# A helical minibinder against a Campylobacterota PH domain-containing protein

The starting design was a 94-residue minibinder that laid its second and third helices along a largely helical surface of the target, a PH domain-containing protein from Campylobacterota. All structures and binding outcomes here came from computation, and none was measured.

Target sequence, possibly a single domain of the protein: MKSWIDAFTVAVVEANASAIGTLISTMPEFETKEERIHARALIEEALHLMENEKSKTWETMQKIKQTRTFLTGSLNQNNCEYRG

Starting binder sequence: MKKIKLKELEELKEELKELKKEVKDLGDEELVEFVKDFSEFVEDAIEFYDDNPDGKSFLEIIIQFVKKFIKYVRKFLSIKKKLEEPEKGLEKPD

The two are predicted to dock like this:
């Protein structure tokens, strides 16, 4: 039994954003209300995982900015560096 | 070599502009602002490394980061669109 729900559950448990994206585009029509409720809950959890990636991305962006500022400060500390 | 990587980063910046439009159409203001902030980050990086050619390997790290960001946003859009398509039969518990 290799249902879409089983595959998507594995992707969510593993926080595998690539697999989540691929599977979401191939979501089938479910036959039962129970399956549709379950699929929605999993998709909502996947969205929550993606929101966490947003925070991590923002943190990486700040670290890169800090590295750039450090390089500029190390190289040009002595001259008037009041550029906008 | 450095100019080729800066050109690649400029092309990715243009992809971000298109992506911002797609996000705006979905109406997710938080994501629009996030894509906007990321686009400004990329623009600043292009300007910095155009003036400071010594950061060759750092440019590659930024390019890969930008590519990952674009892929992430596209996946995020796909997920949000799925939740907003009631005709697809997704249901909340009663």
């Amino acid at each position: 039994m290799k249902s879409w729900i089983d595959a998507f559950t594995v992707a969510v448990v593993e926080a595998n954003a690539s697999a989540i994206g691929t599977l979401i585009s191939t979501m089938p029509e479910f036959e039962t209300k129970e399956e549709r409720i379950h699929a929605r809950a999993l998709i909502e959890e996947a969205l929550h995982l993606m929101e966490n990636e947003k925070s991590k991305t923002w943190e990486t962006m700040q670290k890169i900015k800090q590295t750039r500022t450090f390089l500029t400060g190390s190289l040009n500390q002595n001259n008037c560096e009041y550029r906008g | 070599m450095k100019k080729i990587k800066l050109k690649e980063l400029e092309e990715l910046k243009e992809e971000l502009k298109e992506l911002k439009k797609e996000v705006k159409d979905l109406g997710d203001e938080e994501l629009v602002e996030f894509v906007k902030d990321f686009s400004e980050f990329v623009e600043d990086a292009i300007e910095f490394y155009d003036d400071n050619p010594d950061g060759k390997s750092f440019l590659e790290i930024i390019i890969q980061f930008v590519k990952k960001f674009i892929k992430y946003v596209r996946k995020f859009l796909s997920i949000k669109k799925k939740l907003e398509e009631p005709e697809k039969g997704l249901e909340k518990p009663d």

At one end of the interface, binder F34, F38, F41, F48, F65 and F69 covered the target stretch from K54 to T72. In the middle, binder Y72, F76 and I79 gathered around target M50. At the other end, binder L83 and L90 met target R40 and I43, and the tail reached target K33.

Each variant was built on the parent, meaning the best design up to that point, and compared with it. Edits always refer to binder positions.

## Helix 2 and the tail

The variant F34M+P93V left predicted affinity essentially unchanged. Methionine in helix 2 touched target K54, T57 and W58, as phenylalanine had, which suggested that a flexible nonpolar side chain could stand in for the ring. In the tail, valine only grazed target I37, like the proline before it. The parent was kept.

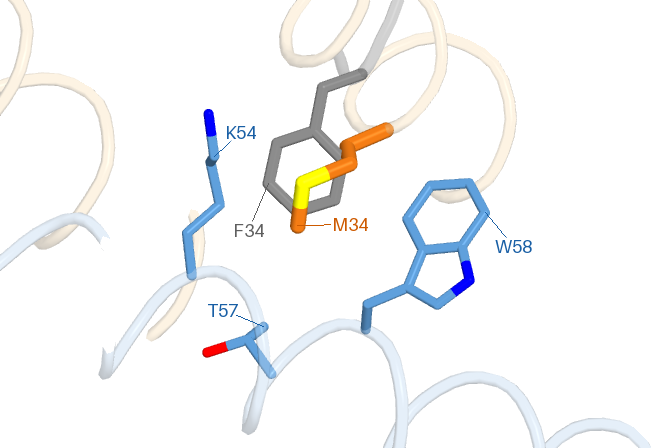
F34M beside target K54, T57 and W58, with the old side chain gray, the new one orange and target residues blue, as in all the close-ups. These views use one predicted model apiece and draw its polar contacts as dashes; some don't hold up in repeat predictions, and the text doesn't count them.

F48A+K82A+D94G was level with the parent by the score. Alanine at 48 in helix 2 kept target R68 but lost T72, and alanine at 82 in helix 3 kept target I24 but lost M27. Glycine at the tail's tip gave up a salt bridge to target K33. These contacts apparently contributed little on balance, and the parent stayed.

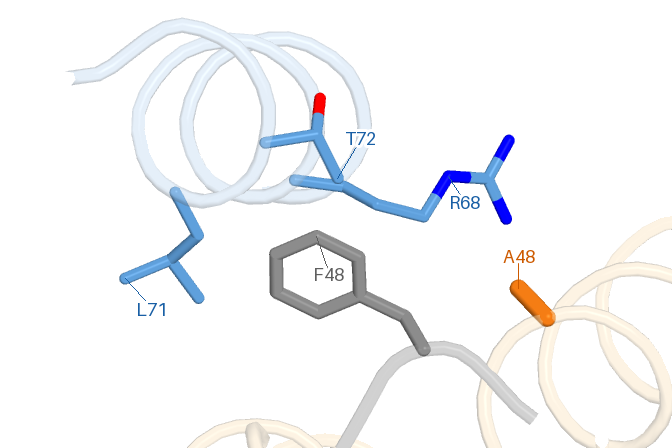
F48A with target R68, L71 and T72.

## Along helix 3

With Y72V+L83K+P93I, predicted affinity decreased sharply. The variant could not be placed on the target with confidence, so its contacts were unknown. Binder Y72 had hydrogen-bonded to the backbone of target M50 and rested against M50, E53 and K54, while binder L83 had lain against target R40, I43 and E44. Valine is short and favors helices poorly, and lysine would bring positive charge near target R40, but no single edit could be blamed, including the one in the tail. None was kept.

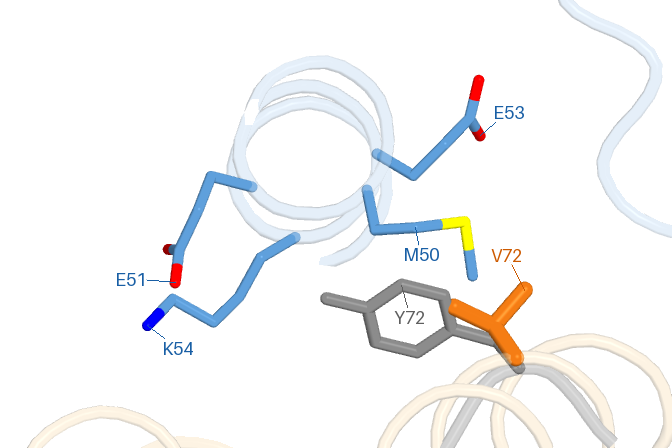
Y72V, with the variant laid onto the earlier design's pose, near target M50, E51, E53 and K54.

Y72L+F76D was predicted to stabilize the complex and became the parent. Leucine at 72 still lay against target M50, E53 and K54, although the hydrogen bond was gone. Aspartate at 76 gave up the ring's contacts with target L47 and E51, kept M50, and formed a salt bridge with target K54, which lost its pairing with binder E30. The new bridge may have outweighed the like charges now close together: binder D76 with target E51, and binder K80 with target K54. The contributions of the two edits could not be separated.

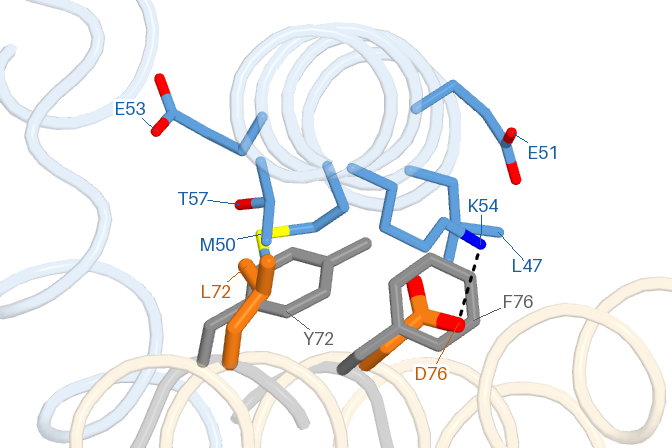
Y72L+F76D among target L47, M50, E51, E53, K54 and T57.

P86L was superior by the score and was carried forward. Proline, late in helix 3, had made no lasting contact, whereas leucine settled against target F30, R36, A39 and R40. The stems of arginine side chains are nonpolar, so together with the ring and the alanine they can shelter a leucine. Replacing proline also restores a backbone NH, which may have steadied the helix.

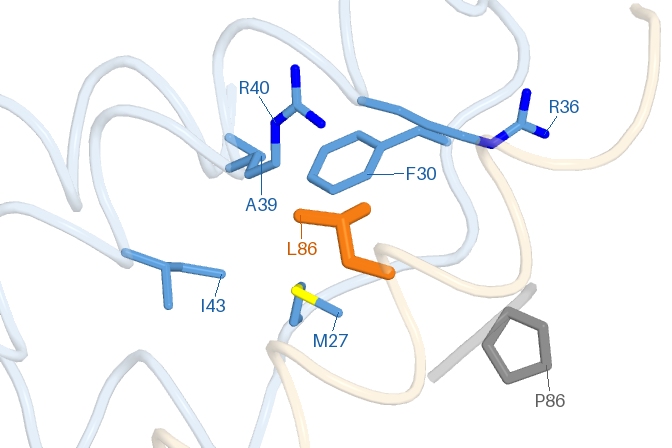
P86L, with the old binder laid onto the new pose, among target M27, F30, R36, A39, R40 and I43.

K92I made no appreciable difference to predicted affinity. In this parent, the tail lysine had no persistent contact with the target, and isoleucine found none either. It probably had no surface to bury itself against, and was not adopted.

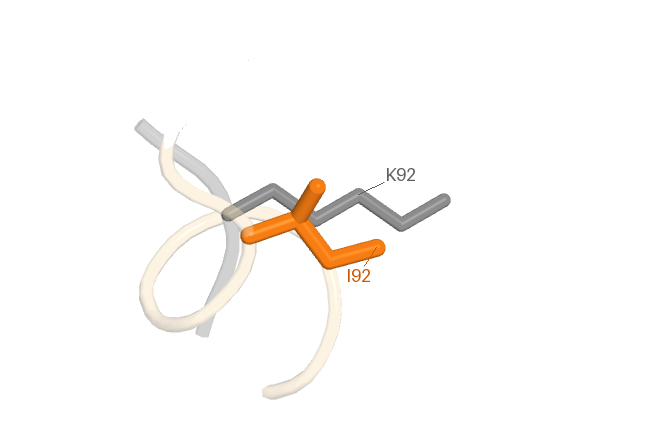
K92I, with no target residue close enough to be drawn.

## Around target T57, M61 and R68

F69K was predicted to destabilize the complex. The helix 3 phenylalanine had rested on target T57, and lysine kept that contact while adding a hydrogen bond to it. The likely cost was trading a broad nonpolar ring for a charge that is expensive to withdraw from water. Binder E30 also came near the like-charged target E51. The parent was retained.

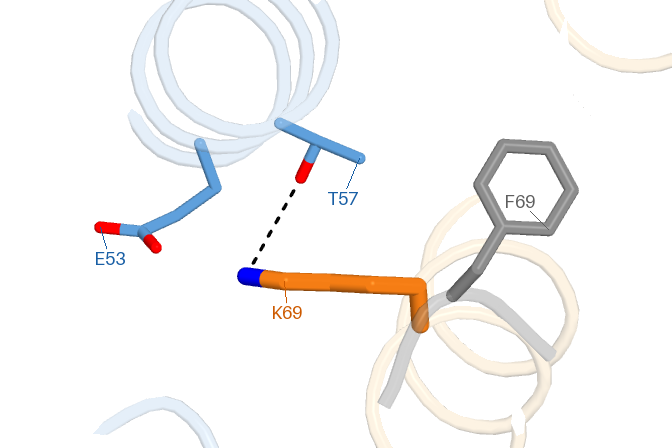
F69K next to target E53 and T57.

Predicted affinity decreased with F41N+L72N+G89E, which was set aside. Asparagine at 41 in helix 2 gained a hydrogen bond to target R68 but lost I64. Asparagine at 72 merely brushed target E53 and T57, where leucine had also covered M50 and K54, and the bridge from binder D76 to target K54 disappeared. Glutamate at 89 leaned on target R36, and binder D44 paired with target R68. The new polar contacts seemed not to repay the lost nonpolar cover, though the blame could not be divided.

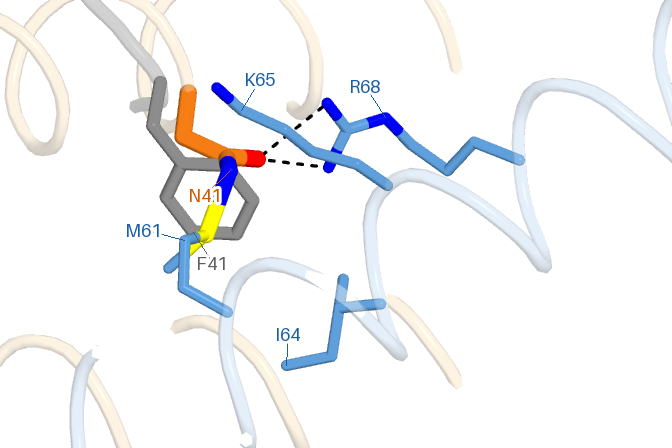
F41N with target M61, I64, K65 and R68.

D44E+A45N+I79L increased predicted affinity, and all three edits passed into the parent. In helix 2, binder D44 and A45 had only skimmed target R68. The longer glutamate formed a salt bridge and a backbone hydrogen bond with it, while asparagine lay against it and added a hydrogen bond. In helix 3, leucine at 79 kept target I20, I24, L47 and M50 and also reached I43 and A46, suggesting a fuller fit in this nonpolar pocket. Either site, or both, could have supplied the gain.

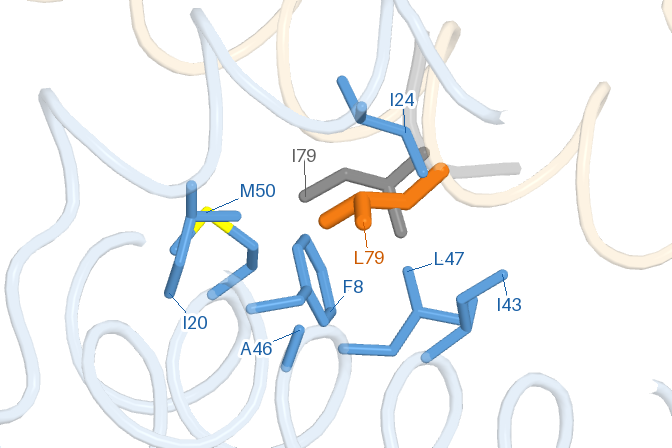
I79L among target F8, I20, I24, I43, A46, L47 and M50.

## Both flanks and the central pocket

F34H+L83M was inferior by the score and was dropped. Histidine at 34 still touched target K54 but no longer T57, while methionine at 83 reproduced leucine's contacts with target R40, I43 and E44. The contacts pointed toward the histidine, though this pair alone could not establish that.

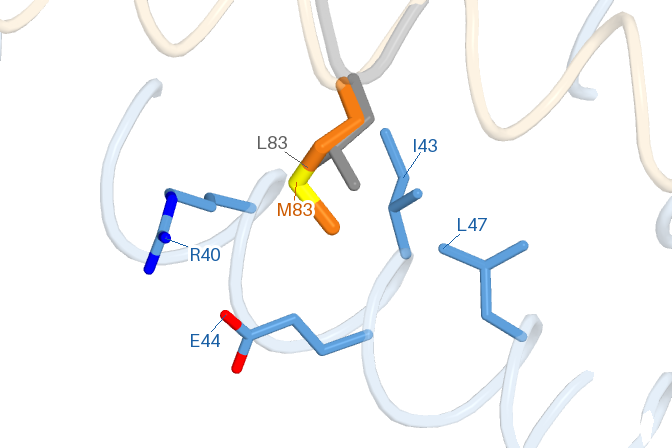
L83M against target R40, I43, E44 and L47.

Predicted affinity held steady with E30S. This helix 2 glutamate had lost its bridge to target K54 earlier, and neither it nor serine kept a regular contact, which probably explained the indifference. The parent was unchanged.

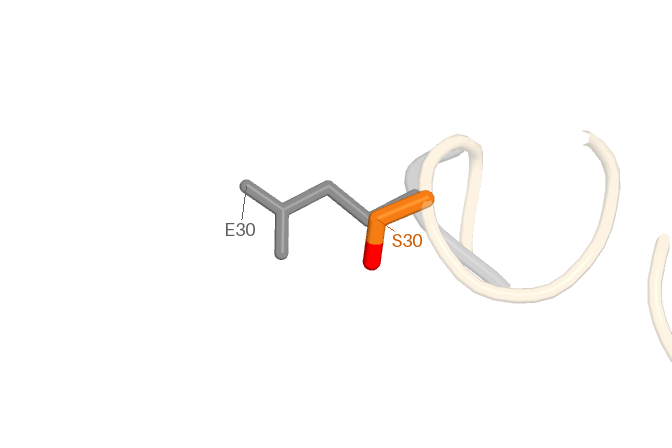
E30S, with no target residue near enough to be shown.

F34H+F41N+F69K was predicted to destabilize the complex severely and was discarded. Helix 2 shifted along the target: histidine at 34 moved from target K54 and T57 to M61, and asparagine at 41 left target M61, I64 and K65 for a faint touch on T72. Lysine at 69 stayed on target T57, but binder E44 lost its salt bridge to target R68 and binder N45 its hydrogen bond. Together, the three phenylalanines had probably held this end in register.

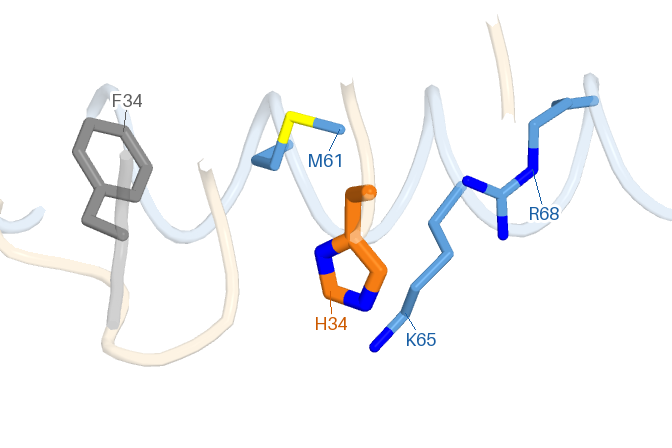
F34H, with the old binder laid onto the new pose, near target M61, K65 and R68.

L83R neither raised nor lowered predicted affinity noticeably, and leucine was kept. Arginine gave up target R40 and I43, but formed a salt bridge with target E44 and lay along L47. The exchange appeared even, so a positive charge at 83 was not in itself harmful.

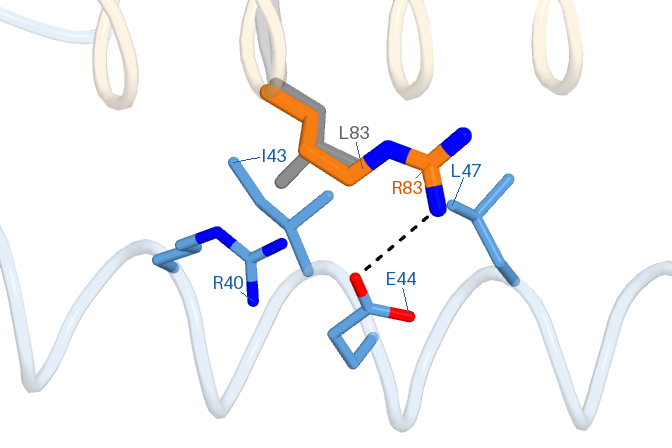
L83R with target R40, I43, E44 and L47.

F41V+K75D+L79T was far inferior by the score, and the parent stood. Valine at 41 held only target K65, losing M61 and I64. Threonine at 79 kept target I24, L47 and M50 but lost I20, I43 and A46. Aspartate at 75 touched target G21 as lysine had, and binder N45 lost its hydrogen bond to target R68. Underfilling two nonpolar sites was a plausible cause, although the charge reversal could also have contributed.

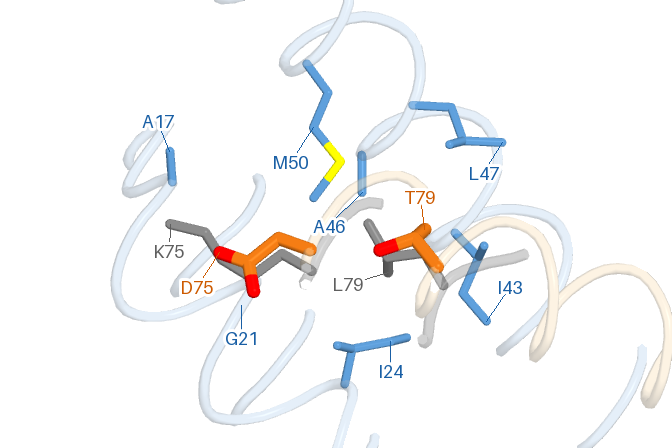
L79T and K75D near target A17, G21, I24, I43, A46, L47 and M50.

For F38V+L83R, the predicted stability of the complex was about the same, and neither edit was adopted. Arginine again paired with target E44 and touched L47, while valine in helix 2 scarcely reached target M61, where the ring had rested. Since L83R alone had been neutral, binder F38 appeared dispensable, perhaps because binder F41 and F65 also covered that methionine.

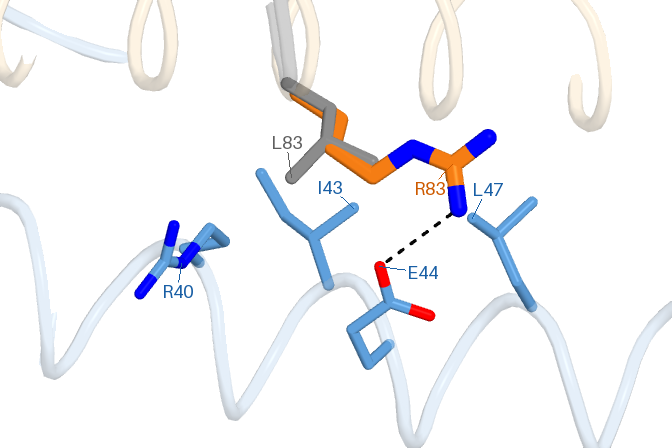
L83R, from the F38V+L83R variant, beside target R40, I43, E44 and L47.

F34H alone decreased predicted affinity and was not kept. Histidine made no stable contact where phenylalanine had covered target K54 and T57, and binder F69 also lost T57. This edit could therefore account for the decline with F34H+L83M. Because methionine had been tolerated at 34 in an earlier parent, the site seemed to need nonpolar bulk more than a ring.

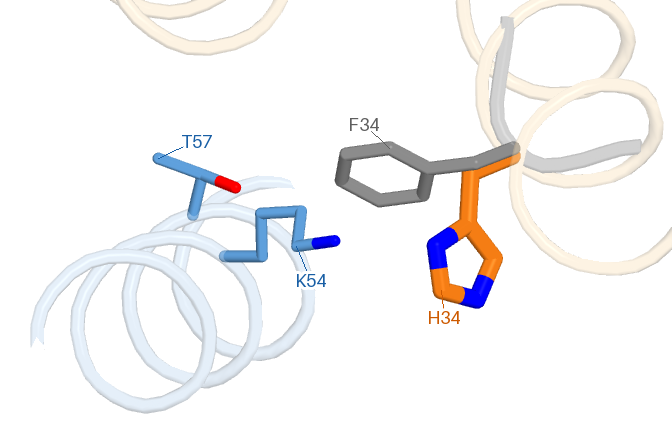
F34H near target K54 and T57.

## The interface as a whole

The best design carried D44E+A45N+Y72L+F76D+I79L+P86L. It was far superior to the start by the score, and its interface was predicted with confidence.

Final binder sequence: MKKIKLKELEELKEELKELKKEVKDLGDEELVEFVKDFSEFVEENIEFYDDNPDGKSFLEIIIQFVKKFIKLVRKDLSLKKKLEELEKGLEKPD

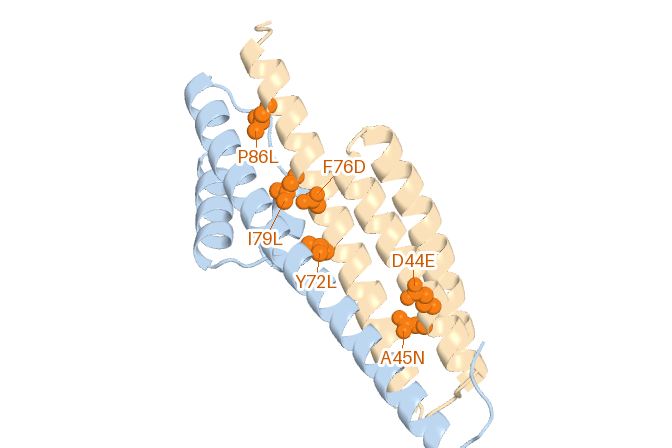
The final complex, with the target pale blue, the binder pale orange and side chains that differ from the start as orange spheres.

The predictions favored nonpolar cover along this target, with polar partners for its protruding charges. Single edits gave the clearest support, for leucine at binder 86 against target F30, A39 and the neighboring arginines, and for phenylalanine at 34 and 69 around target T57. Combined edits supported phenylalanine at 41 over target M61 and I64, leucine at 72 beside target E53 and K54, and leucine at 79 in the pocket between target I20 and M50. They also supported aspartate at 76 for target K54, and glutamate at 44 with asparagine at 45 for target R68. Binder F65 lay across target T57 to I64 but was never varied.

Binder positions 30, 38, 48, 82, 83, 92 and 94 each tolerated some change. The predictions argued against proline at 86, histidine at 34, lysine at 69 and, less directly, small or polar side chains at 41, 72 and 79, even where a replacement offered a new hydrogen bond.